Scientist: The target is a DUF4259 domain-containing protein from Planctomycetaceae, possibly just one domain of it. The binder is an 80-residue minibinder.

Target: MGAWGYNTFEDDSTCDWAYDLYTAKNTVQFLRESLTPEDSDDYLEYDDCCSILGAAETVYSLLFEVRDSPPVEFQEWVQNHRGLDVTDLKPVCVLGLNRVLSKNSELNELWSENSTEYPEWKGNIERMIHAFNA

Starting binder: DPYEALVTIVDADPDRIILRPRDGSGDDYYEFRPGPKPPSLEVEPLGTPVGLRDLSIPIRKVARRAAYRHLREQRRLRKQ

A model of the two together, with the target as the first chain:
């Protein structure tokens, strides 16, 4: 349970979030809401961090490429939604990802205690930020 | 209490929490502990062979949130 690797969908919370993605009625609105969870006291809880990551990875996959062999269901979802215009979500992806990398992120706190894999996890997120800003 | 509709906290100590779903399936208990490497989480079903993945997604989300909140509070207490 929890994370078994440092890639976005190698986490049970993110995979459960993806089920909501697969069944969303208004996909762009669902992605926007996932990227902007309300936080109590400016702190992102674990599941909110994973929702931001899952949504940002989804936007990245639609705009650029599918990374790191995510679940086949996600790959099929992306293929079926190639026509979806998510370009306007790029700024909110960058804001959300920076919140996930902040000191007020539970996911970042936990990953930072894993000194061996933290650079890989952080690097995956930073590469998305770089792509969205390009 | 945001979790009272879906799960009950049965027991908790500094390194674990035991939860029970309130969905009427009965005496299914799940023990959550920190996994071997952060941010992993270990889950063990107690008393029933029903795994956590066999529960509905809303129940899994609430149970996981309760477990992370408990473990976060324990981290804060250790830093005092």
């Amino acid at each position: 349970m929890g994370a078994w690797g440092y890639n976005t969908f190698e986490d049970d919370s993110t995979c459960d979030w993806a089920y909501d993605l697969y069944t969303a009625k208004n996909t762009v609105q669902f992605l926007r809401e996932s990227l902007t969870p309300e936080d109590s006291d400016d702190y992102l809880e674990y599941d909110d961090c994973c929702s931001i990551l899952g949504a940002a990875e989804t936007v990245y996959s639609l705009l650029f490429e599918v990374r790191d062999s995510p679940p086949v269901e996600f790959q099929e979802w992306v293929q079926n939604h190639r026509g979806l215009d998510v370009t306007d979500l790029k700024p909110v992806c960058v804001l959300g990802l920076n919140r996930v990398l902040s000191k007020n992120s539970e996911l970042n706190e936990l990953w930072s205690e894993n000194s061996t894999e933290y650079p890989e996890w952080k690097g995956n997120i930073e590469r998305m930020i770089h792509a969205f800003n390009a | 209490d945001p979790y009272e509709a879906l799960v009950t906290i049965v027991d908790a100590d500094p390194d674990r929490i035991i939860l029970r779903p309130r969905d009427g399936s009965g005496d299914d208990y799940y023990e959550f502990r920190p996994g071997p490497k952060p941010p992993s989480l270990e889950v063990e079903p107690l008393g029933t062979p029903v795994g956590l993945r066999d529960l509905s997604i809303p129940i899994r989300k609430v149970a996981r949130r309760a477990a992370y909140r408990h473990l976060r509070e324990q981290r804060r207490l250790r830093k005092q």

What is the site like?

Colleague: It includes the target's N-terminus from M1 to W4, acidic residues such as D12, D16, D20, E45 and E106, and a hydrophobic patch around Y46, L110 and W111. The binder meets it with its fourth strand, nearby loops and its second helix. All structures and binding changes here are computed, reflecting how a model rates each variant's interface, and none is measured.

Scientist: The first round changes the binder's L41->I. What happens?

Colleague: Predicted affinity holds steady, so the baseline, our best design so far, stays. Either side chain in this fourth strand rests against the target's M1, and the backbone hydrogen bond to M1 persists.

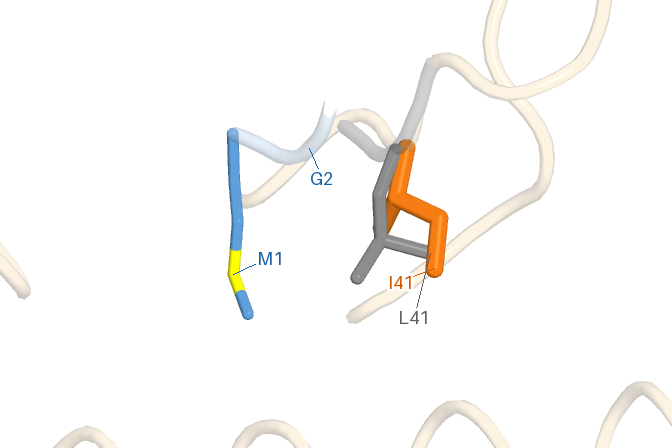
L41->I beside the target's M1 and G2, with the old side chain gray, the new one orange and target residues blue. Throughout, dashed lines are the polar contacts of just the one model drawn; the discussion ignores those that don't recur across predictions.

Scientist: And Y68->V, in the second helix?

Colleague: It ranks about level and isn't kept. Tyrosine lies against the target's Y46 and L110, while the smaller valine reaches only Y46. The ring appears dispensable.

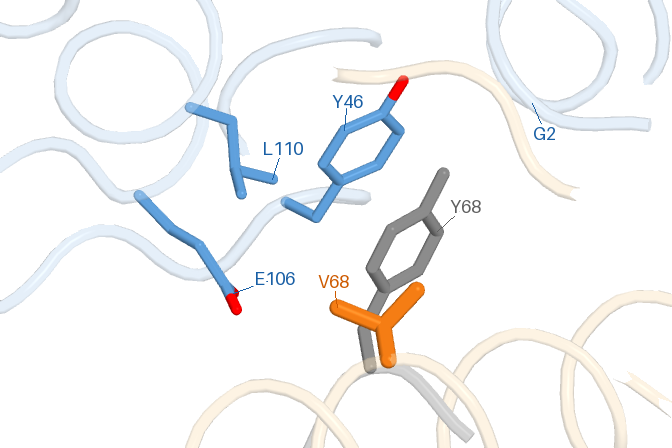
Y68->V with the target's Y46, E106 and L110.

Scientist: What about L52->F, in a loop?

Colleague: Predicted affinity rises, and this becomes the baseline. Both residues contact the target's M1. Methionine's flexible, sulfur-containing side chain often sits well against aromatic rings, so phenylalanine may cover it better.

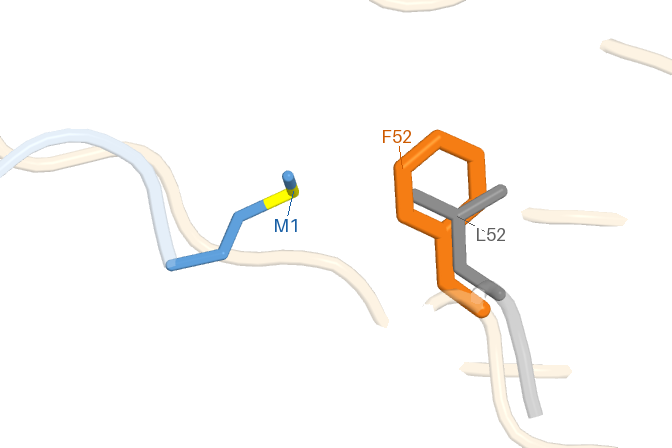
L52->F with the target's M1.

Scientist: Then F52->H at the same position?

Colleague: That is far less likely to bind, by the model, so F52 stays. Histidine still touches the target's M1, but its ring is smaller and polar. Given how leucine and phenylalanine fare, I infer that this spot needs a hydrophobic surface.

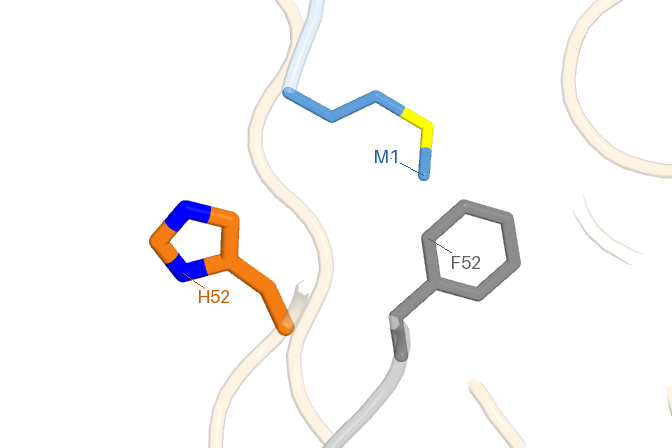
F52->H with the target's M1.

Scientist: How does the loop change P39->N do?

Colleague: It ranks lower and is dropped. Proline nestles among the target's A3, Y46, L110 and W111. Asparagine keeps the hydrophobic patch as its neighbor and adds a backbone hydrogen bond to A3, but the binder's P38 loses its bond to the target's N114. A rigid, nonpolar ring probably suits both the patch and the loop's shape better.

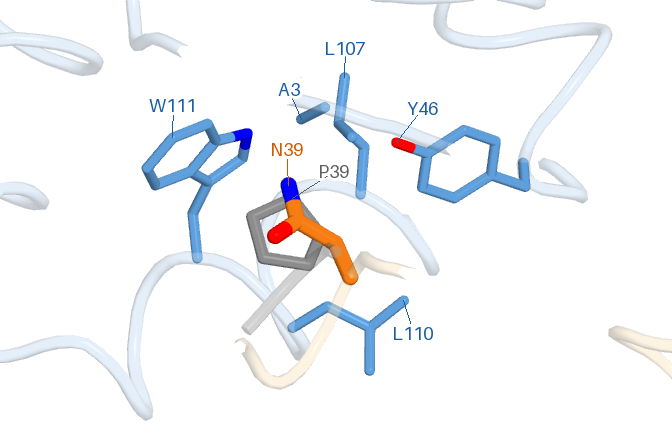
P39->N with the target's A3, Y46, L110 and W111.

Scientist: And R53->Q, another loop position?

Colleague: Predicted affinity hardly moves, and arginine stays. Its salt bridge with the target's D12 becomes a hydrogen bond, so the charge seems unnecessary here.

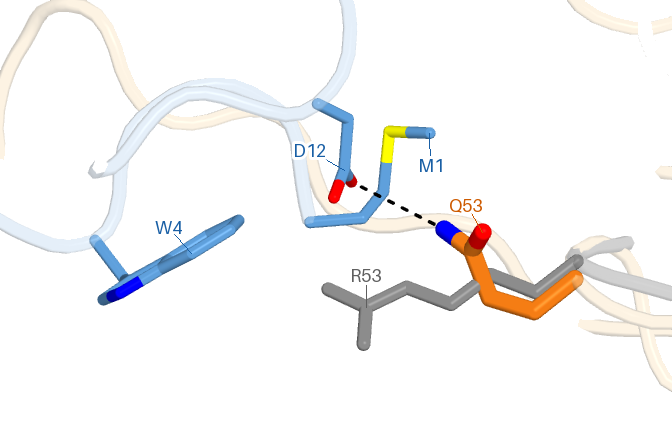
R53->Q with the target's M1, W4 and D12.

Scientist: What does F32->Y do in the third strand?

Colleague: It is predicted to destabilize the complex greatly, and is discarded. Phenylalanine has no consistent target contact, whereas tyrosine reaches the target's M1 and the binder shifts position. The binder's P36 moves onto the hydrophobic patch, and its P39 loses the target's A3 and Y46. Perhaps the added hydroxyl doesn't fit the original arrangement.

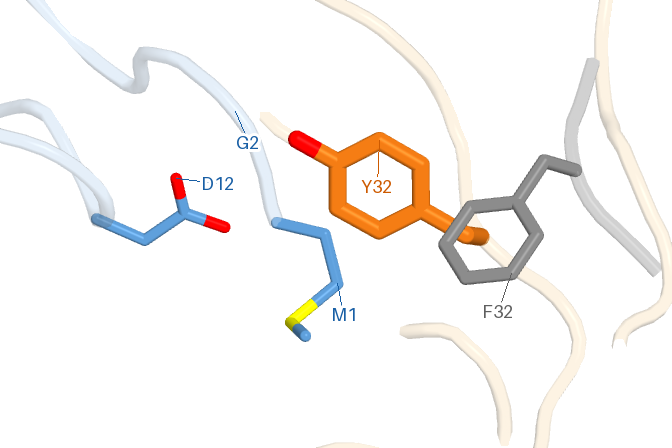
F32->Y with the target's M1, G2 and D12.

Scientist: Suppose the second helix gets I57->V?

Colleague: The ranking is much the same, and the baseline stands. Valine is one carbon smaller but still meets the target's D16 and Y19, so either branched side chain seems adequate.

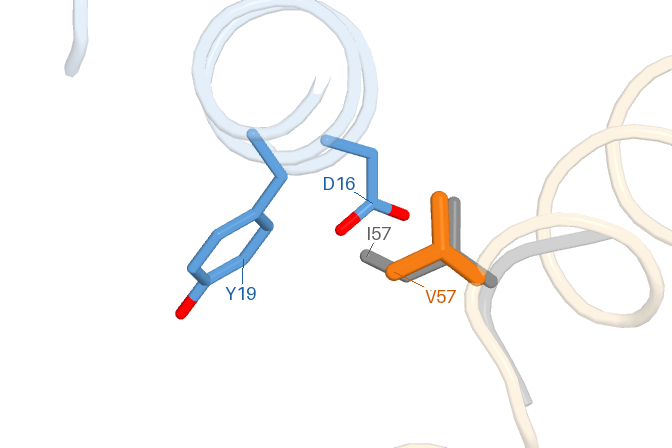
I57->V with the target's D16 and Y19.

Scientist: Back at position 68, how about Y68->R?

Colleague: Predicted affinity is higher, and R68 joins F52 in the baseline. Like tyrosine, arginine lies against the target's Y46, and it adds a hydrogen bond to it. The binder's R65 also gains a salt bridge with the target's E45. Since valine makes no difference here, the benefit may come from positive charge near an acidic surface.

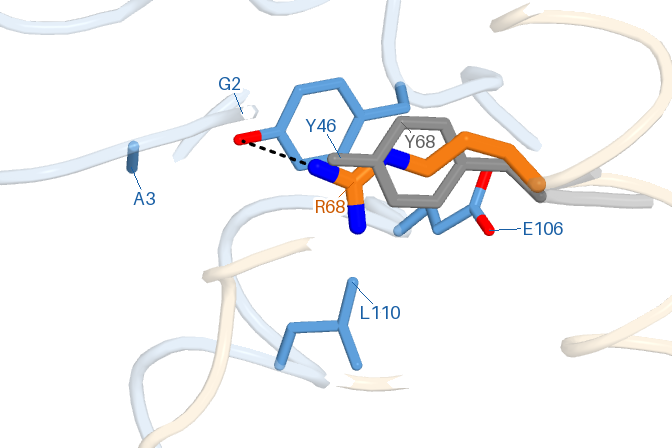
Y68->R with the target's Y46, E106 and L110.

Scientist: And G51->P, in the loop beside F52?

Colleague: It ranks about even and isn't carried forward. Neither residue makes a lasting target contact. Proline restricts the backbone, and the binder's R53 loses its salt bridge with the target's D12, at no evident cost.

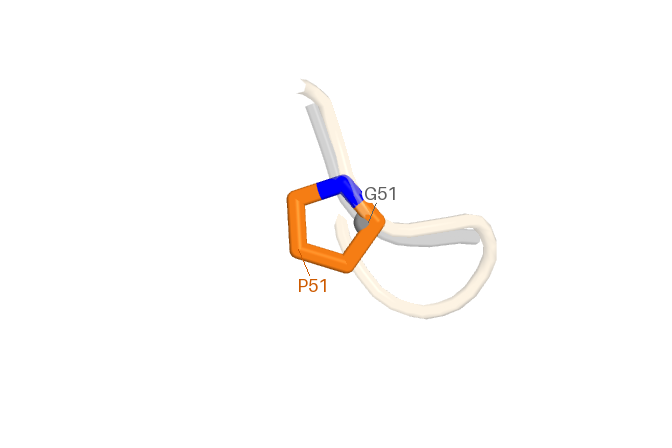
G51->P, with no target residue close enough to draw.

Scientist: What comes of K61->N in the second helix?

Colleague: Predicted affinity is essentially unchanged, so lysine remains. It lies along the target's D16 and pairs with D20, while the shorter, neutral asparagine only grazes D16 and D47. That salt bridge apparently adds little.

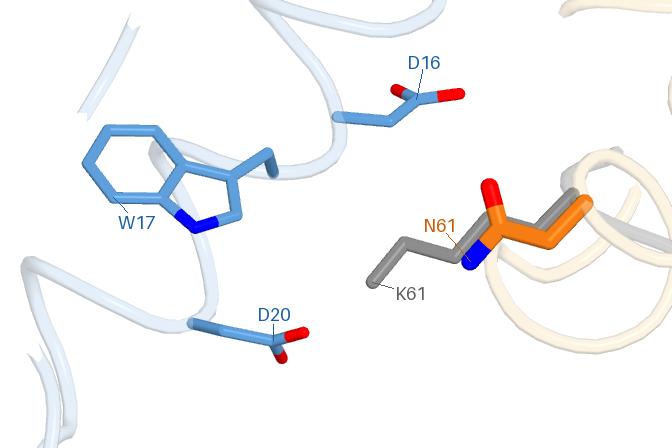
K61->N with the target's D16, W17 and D20.

Scientist: And its neighbor, R60->Y?

Colleague: Predicted affinity falls, and the change is dropped. Arginine forms a salt bridge with the target's D16, whereas uncharged tyrosine merely brushes M1 and D12. The binder's I57 also loses the target's D16 and Y19. New salt bridges from the binder's R64 and R65 evidently don't compensate.

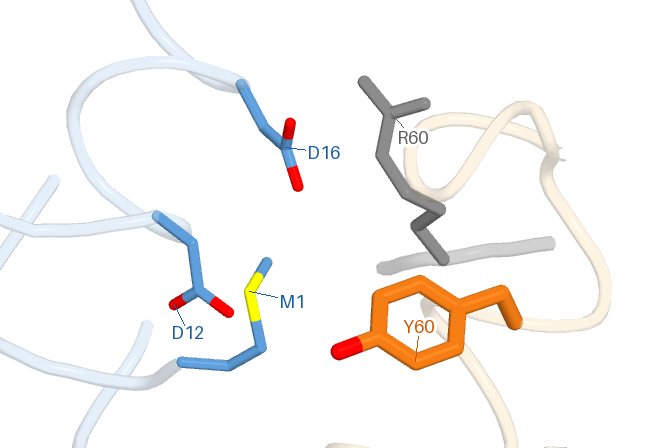
R60->Y with the target's M1, D12 and D16.

Scientist: Further along that helix, A66->K?

Colleague: This one is more likely to bind, by the model, and enters the baseline. The contacts don't explain it: neither residue steadily touches the target, and the hydrogen bond from the binder's R68 to the target's Y46 even disappears. Extra positive charge could help at a distance, but that is a guess.

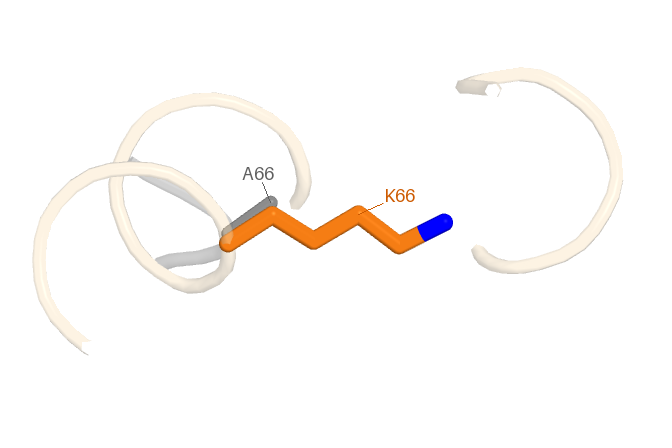
A66->K, with no target residue close enough to draw.

Scientist: What about R53->P?

Colleague: It ranks no differently to speak of, and R53 stays. Proline gives up the contact with the target's D12 altogether, while the binder's R64 forms a salt bridge there, possibly standing in. As with glutamine, the position looks tolerant.

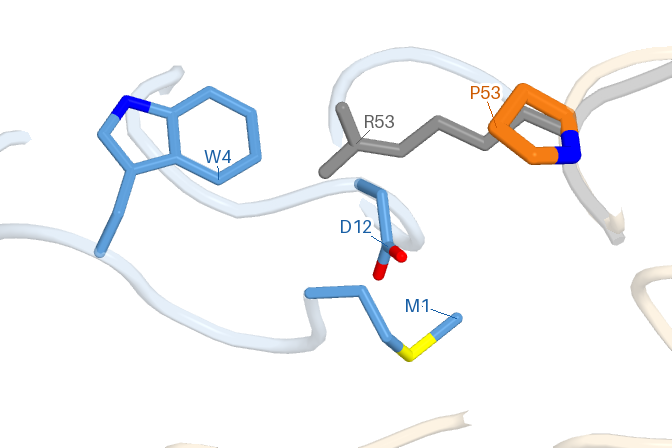
R53->P with the target's M1, W4 and D12.

Scientist: And R60->A?

Colleague: Predicted affinity is lower, so arginine is retained. Alanine can't reach the target's D16, and the other contacts hold. That points to the lost salt bridge as the cost, and suggests tyrosine's bulk wasn't its only problem.

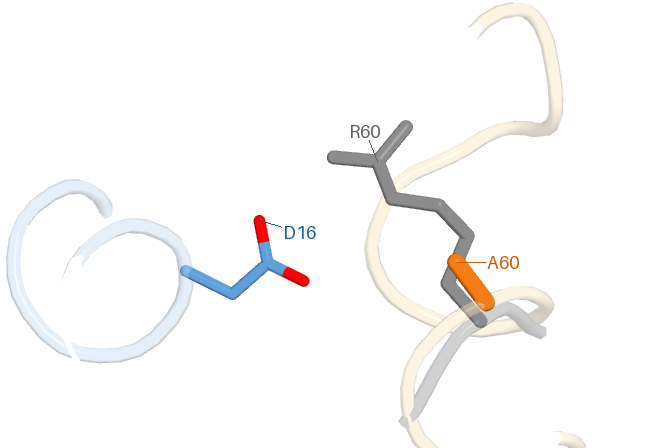
R60->A with the target's D16.

Scientist: How does R60->V compare with the baseline?

Colleague: It ranks far lower and is set aside too. Valine scarcely reaches the target's D16, and the binder's R64 loses touch with the target's M1. Like tyrosine and alanine, it can't pair with an aspartate's charge. Its branching near the backbone also suits helices poorly, which may explain the larger drop.

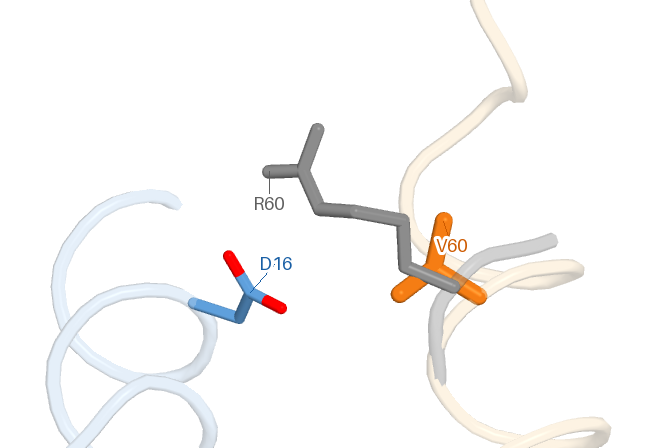
R60->V with the target's D16.

Scientist: So which design is best overall?

Colleague: The one carrying L52->F, Y68->R and A66->K. It ranks far higher than the start, and its predicted interface is confident.

Final binder: DPYEALVTIVDADPDRIILRPRDGSGDDYYEFRPGPKPPSLEVEPLGTPVGFRDLSIPIRKVARRKARRHLREQRRLRKQ

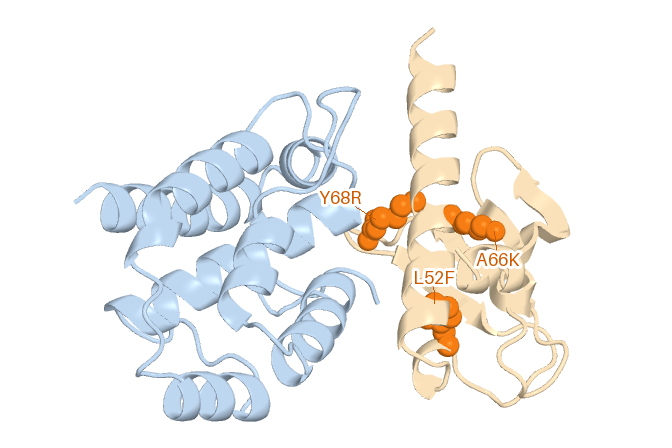
The whole final complex, with the target pale blue, the binder pale orange and the side chains that differ from the start as orange spheres.

Scientist: What does this target want from a binder?

Colleague: The predictions favor hydrophobic cover for the target's M1, best supplied by phenylalanine at binder position 52, alongside a backbone hydrogen bond from position 41. They favor proline at 39 against the target's Y46, L110 and W111, and arginine at 60 to pair with its D16. Positive side chains at 66 and 68 are preferred too, for less certain reasons. The binder's R64, R69, R72 and R75 also form salt bridges with the target, though no round tests them.

Binder positions 41, 51, 53, 57 and 61 tolerate the changes tried, so not every salt bridge seems to matter. By the model, the things to avoid are polar replacements at 39 and 52, an uncharged residue at 60, and tyrosine in place of F32.